Designing a minibinder for a MORN repeat-containing protein

How can a small helical protein complement a sheet where exposed aromatic rings lie among charged side chains? Rings favour being covered, whereas buried charges need partners to replace the water they lose. That is the problem posed by this MORN repeat-containing protein from Cystobacterineae.

Target sequence: MKKKQAPRRWPGRPGQPRPSIPARAEERITQWDEDGLKRASEFWLDGACVGRAYWNPDGTPNVATGLRDGAPVGYQIEYHDHGFLYAEPFVDGLHQGWAKQYGRRGRLLLMSPFKRGTGTDYWCDEKGRLAEEHPLVAGKPSGWERWWWEDQQTVYSETHWHAGEWHGITRHWTGGKLDRGYPKFFIHQEQVSKRAYLAAARTDPTLPPYRPEDDSPERPLPERFLELRRLTRSRAIARRRNA

Starting binder, 77 residues: MLRLIRRFFRFLQRYFRRYGFPLEYIMLIEKFEKAFETGNKDQIKKFFDELYEKYKDDPDALIQYIIERLEFLFKKL

The structures are predictions and every binding outcome is inferred from them, with nothing measured. Each mutant is compared with the parent, the best design so far. Residues belong to the binder unless identified as the target's.

1. Q: Is R17F+R18Q+E30D predicted to be beneficial, detrimental or neutral? A: Neutral, so the parent stays. In helix 1, F17 trades a salt bridge to target E78 for a broad patch around target Y54 and V63, while Q18 loses bridges to target E88 and D121. Gain and loss may cancel. In helix 2, D30 preserves the pairing with target R39.

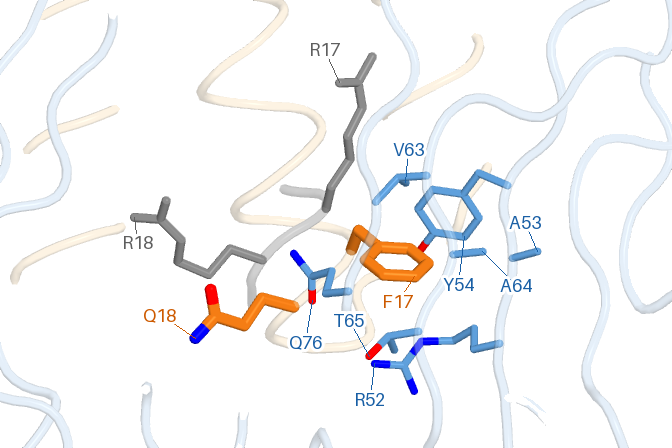
R17F+R18Q beside target R52, Y54, V63 and Q76, with old side chains gray, new ones orange and target residues blue. Here and below, any dashes link polar atoms that lie close in one sampled model; the discussion ignores those that don't recur across predictions.

2. Q: How does R17F+L23V+E68D affect predicted binding? A: Favourably, and this mutant becomes the parent. F17 covers the same patch, this time with R18 retained. V23 in helix 2 adds contact with target A40 and Y54, and D68 in helix 4 keeps hydrogen bonds to target H172 and Y182. Better nonpolar burial is plausible, though no substitution is isolated.

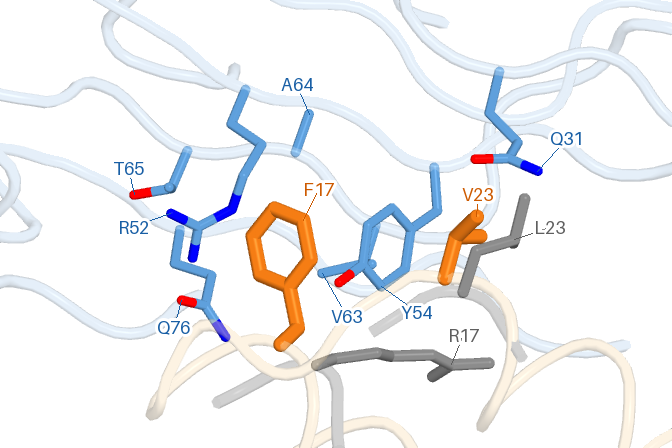
R17F+L23V with target Q31, R52, Y54 and V63.

3. Q: Suppose L4E+R7N+F72Y were present: is a poorer binder expected? A: No, a better one, which becomes the parent. Y72 in helix 4 gains hydrogen bonds to the backbone of target Y156 and W173, presumably through its hydroxyl. In helix 1, E4 still rests against target W149 and Y156, while N7 largely withdraws from target A131 and W147.

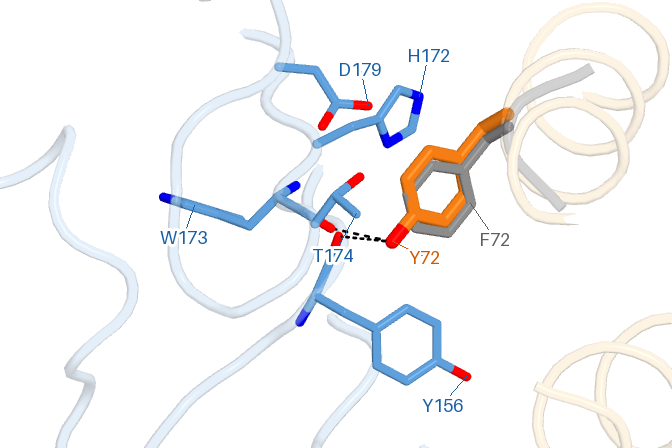
F72Y with target Y156, H172, W173 and D179.

4. Q: Which label fits the prediction for I26L+E30D+R69L: beneficial, detrimental or neutral? A: Strongly beneficial, and all three substitutions carry forward. In helix 2, D30 and the backbones of L26 and M27 now hydrogen-bond to target Y54. L69 in helix 4 gives up a bond to target S157 but stays against target W147. A better-seated helix 2 and a nonpolar neighbour for the tryptophan may both contribute.

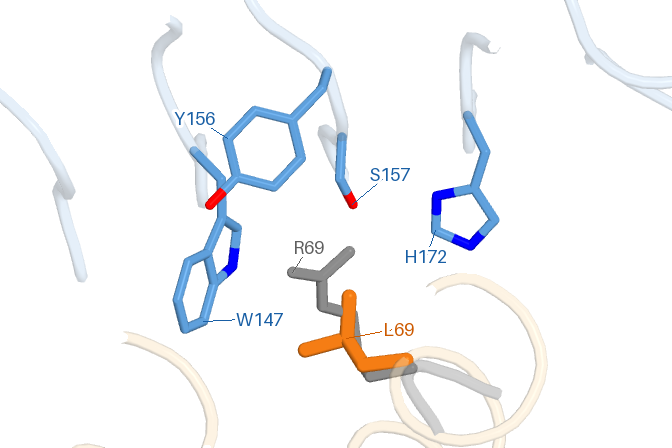
R69L with target W147, Y156 and S157.

5. Q: What is the computed effect of R3I+M27W+Y72F on binding? A: Very unfavourable; the parent stands. I3 in helix 1 loses the bond to the backbone of target W148, and F72 loses tyrosine's hydrogen bonds. W27 touches only target Q31, and helix 2 loses its bonds to target Y54, suggesting that the bulky indole fits poorly.

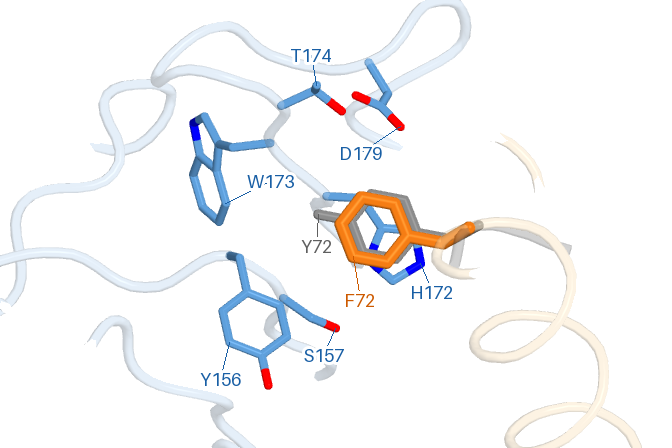
Y72F with target Y156, H172 and W173.

6. Q: Would A61G+Y65K+K76R make a poorer binder in the model? A: Yes, so it is set aside. In helix 4, G61 loses contact with target W161, and K65 exchanges a bond to target W147 for bonds to target S157 and T159. R76, in the terminal loop, pairs with target D179, apparently without making up for thinner coverage of the tryptophans.

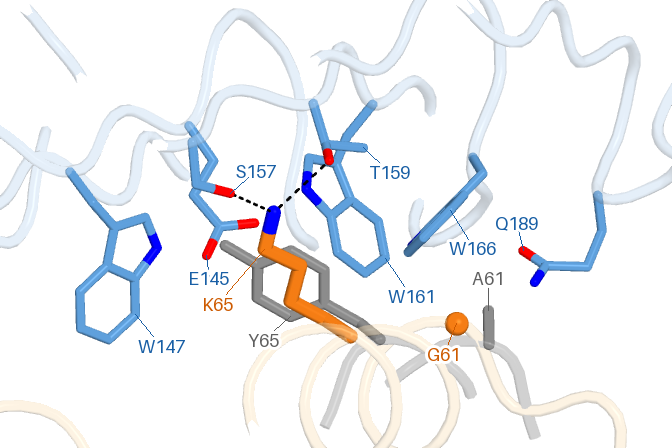
A61G+Y65K with target E145, W147, W161 and W166.

7. Q: Beneficial, detrimental or neutral: what is expected of R3A+R10N+F32I? A: Strongly detrimental, leaving the parent unchanged. A3 no longer reaches target W148 or E150, and N10 in helix 1 loses target W123 and the salt bridge to target E132. Removing arginines from an acidic region may explain this. Position 32 in helix 2 has no steady target contact either way, but could affect the fold.

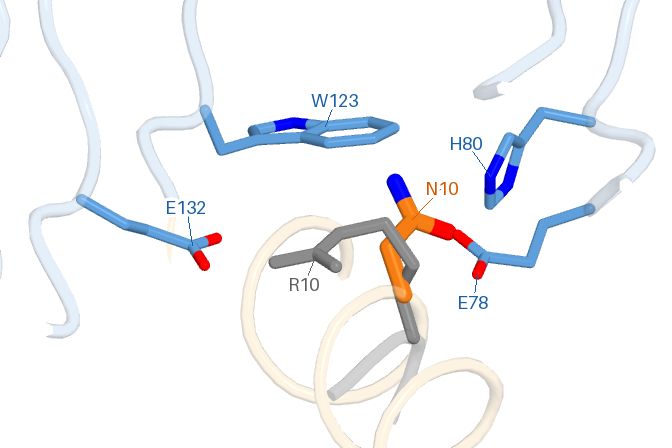
R10N with target H80, W123 and E132.

8. Q: How does modelled binding respond to E4R+F17E+A61N? A: It suffers greatly, and the parent is kept. R4 and E17 form salt bridges with target E150 and R52 respectively, but E17 abandons target A53, Y54 and A64, and N61 leaves target W161. The new ion pairs seem a poor exchange for nonpolar contact.

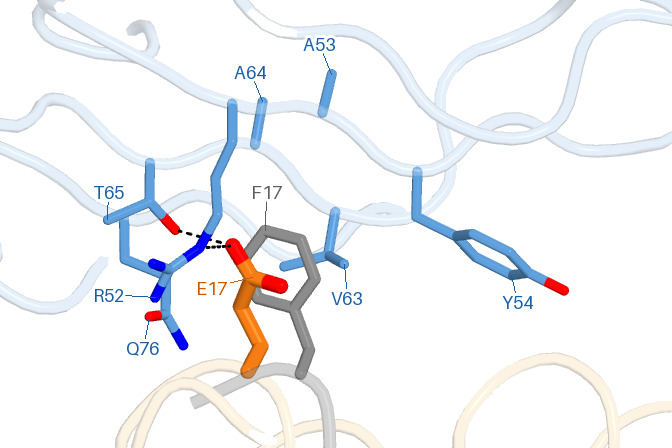
F17E with target R52, Y54, V63 and T65.

9. Q: With R10N+Y65K+K76R present, would predicted binding weaken? A: Yes, and the parent remains. N10 again loses the bridge to target E132 and K65 the bond to target W147, while R14 in helix 1 loses its bridges to target E78 and D121. Pairing R76 with target D179 again appears insufficient.

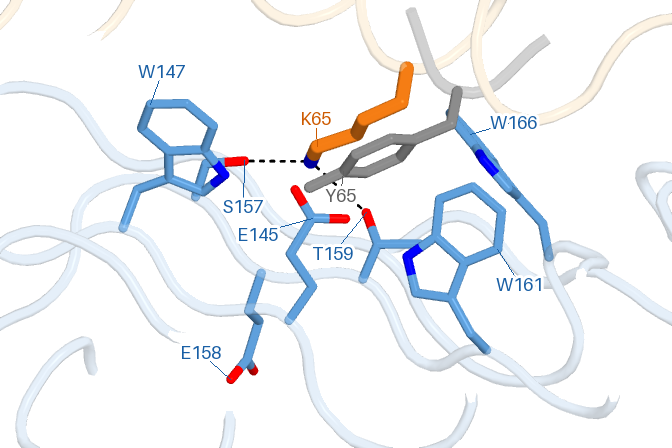
Y65K with target W147, S157, T159 and W161.

10. Q: Is R10N+Q13R+Y72I computed to be beneficial, detrimental or neutral? A: Detrimental, so nothing carries forward. I72 stays against target H172 but loses target Y156 and W173, perhaps because a branched chain lacks a ring's reach. N10 loses its position's salt bridge, and R13 in helix 1 only grazes the target.

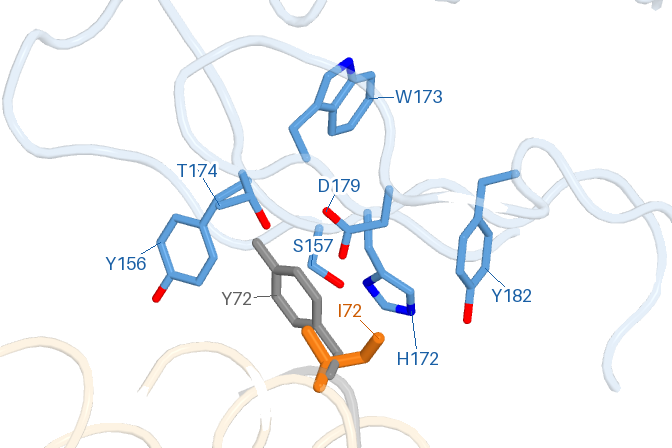
Y72I with target Y156, H172, W173 and Y182.

11. Q: How would you characterise the predicted effect of R14G+Y65R+Y72F? A: Neutral, and the parent stays. R65 keeps contact with target W161 and W166 and pairs with target E145; its flat guanidinium may stand in for a ring. G14 forfeits salt bridges and F72 forfeits hydrogen bonds, so either these are dispensable or R65 compensates.

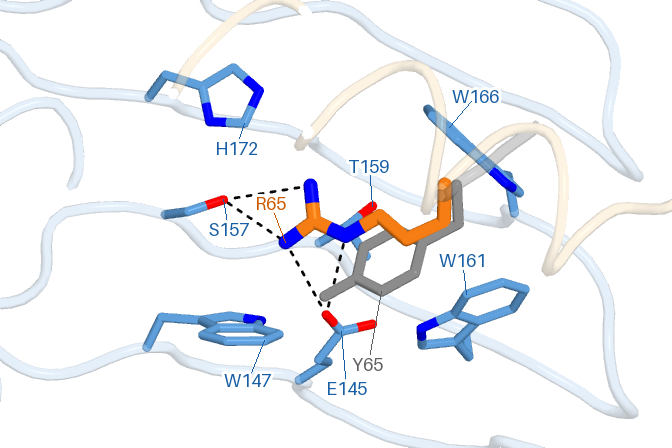
Y65R with target E145, S157, W161 and W166.

12. Q: Suppose the binder carried F8Y+L26R+L62A: is it predicted to be poorer? A: Yes, far poorer, and it is dropped. A62 in helix 4 loses target P141 and W161. R26 still touches target Y54, but neither it nor D30 hydrogen-bonds there. These losses probably outweigh the contact that Y8 in helix 1 gains with target W147 and Y156.

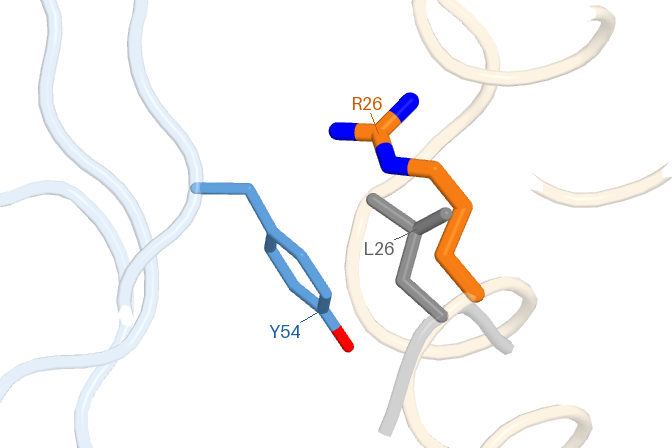
L26R with target Y54.

13. Q: Which predicted label suits D30F+Y65M+L69H: beneficial, detrimental or neutral? A: Severely detrimental; the parent is retained. F30 can supply neither the salt bridge to target R39 nor the hydrogen bond to target Y54. M65 loses target E145 and W147, although H69 still meets that tryptophan. Lost polar partners are a likely cause.

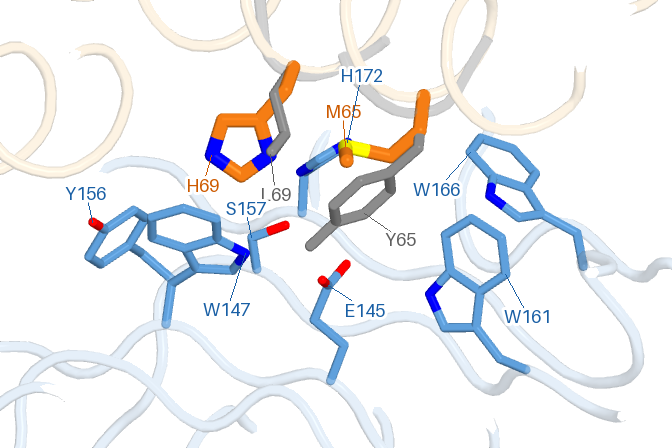
Y65M+L69H with target E145, W147, W161 and W166.

14. Q: What does M1Q+R18Q+L73Y do to computed binding? A: It weakens greatly, so the parent holds. The N-terminal Q1 loses target W149, Q18 swaps salt bridges for contact with target F90, and Y73 in helix 4 settles against target Y156. R3 also loses its bond to target W148. The contacts do not single out a cause.

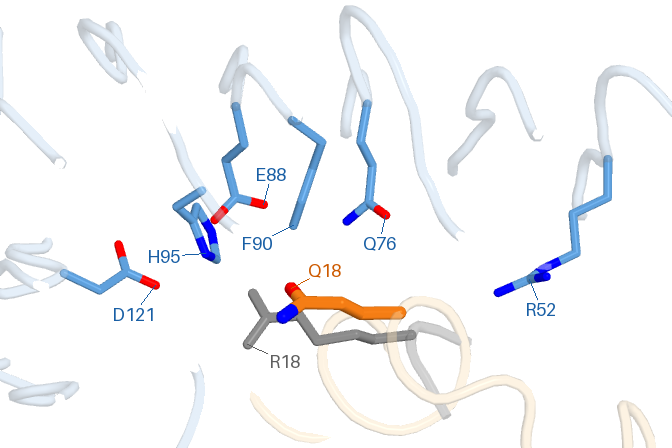
R18Q with target E88, F90 and D121.

15. Q: Would E4Q+F17Y+R18M be expected to bind more poorly? A: No, about as well, and the parent stays. Q4 keeps its aromatic neighbours, and Y17 covers much of the same patch while hydrogen-bonding to target T65. M18 loses the salt bridges but touches target F90, suggesting that this charge is replaceable in some settings.

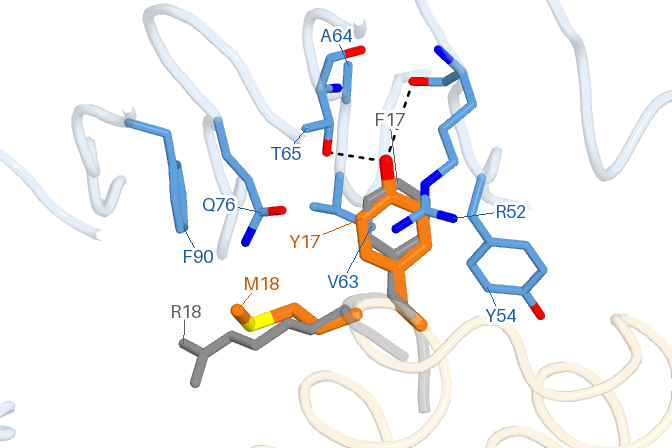
F17Y+R18M with target R52, Y54, T65 and F90.

The best design overall is mutant 4, carrying L4E+R7N+R17F+L23V+I26L+E30D+E68D+R69L+F72Y, and it is predicted to bind far better than the start.

Final sequence: MLREIRNFFRFLQRYFFRYGFPVEYLMLIDKFEKAFETGNKDQIKKFFDELYEKYKDDPDALIQYIIDLLEYLFKKL

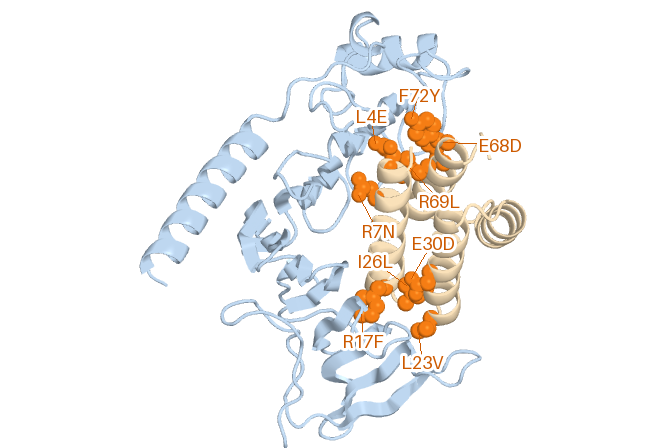
The final complex, with the target pale blue, the binder pale orange and side chains that differ from the start as orange spheres.

In helix 1, the predictions favour an aromatic ring at 17, against the patch around target V63, and arginines at 3 and 10, near target acids. In helix 2, they favour aliphatic V23, L26 and M27 around target Y54, with D30 paired to target R39. In helix 4, they favour A61, L62 and L69 against the target's tryptophans, a flat, hydrogen-bonding tyrosine or arginine at 65, a carboxylate at 68 and an aromatic ring at 72.

The predictions argue against shortening R3, R10 or L62, and against an acid at 17, arginine at 26, bulky rings at 27 or 30, lysine or methionine at 65, and isoleucine at 72. Because the substitutions come in groups, each preference is an inference. Overall, the favoured binder covers the target's rings while keeping nearby polar groups paired, and does not give up that coverage for an extra salt bridge.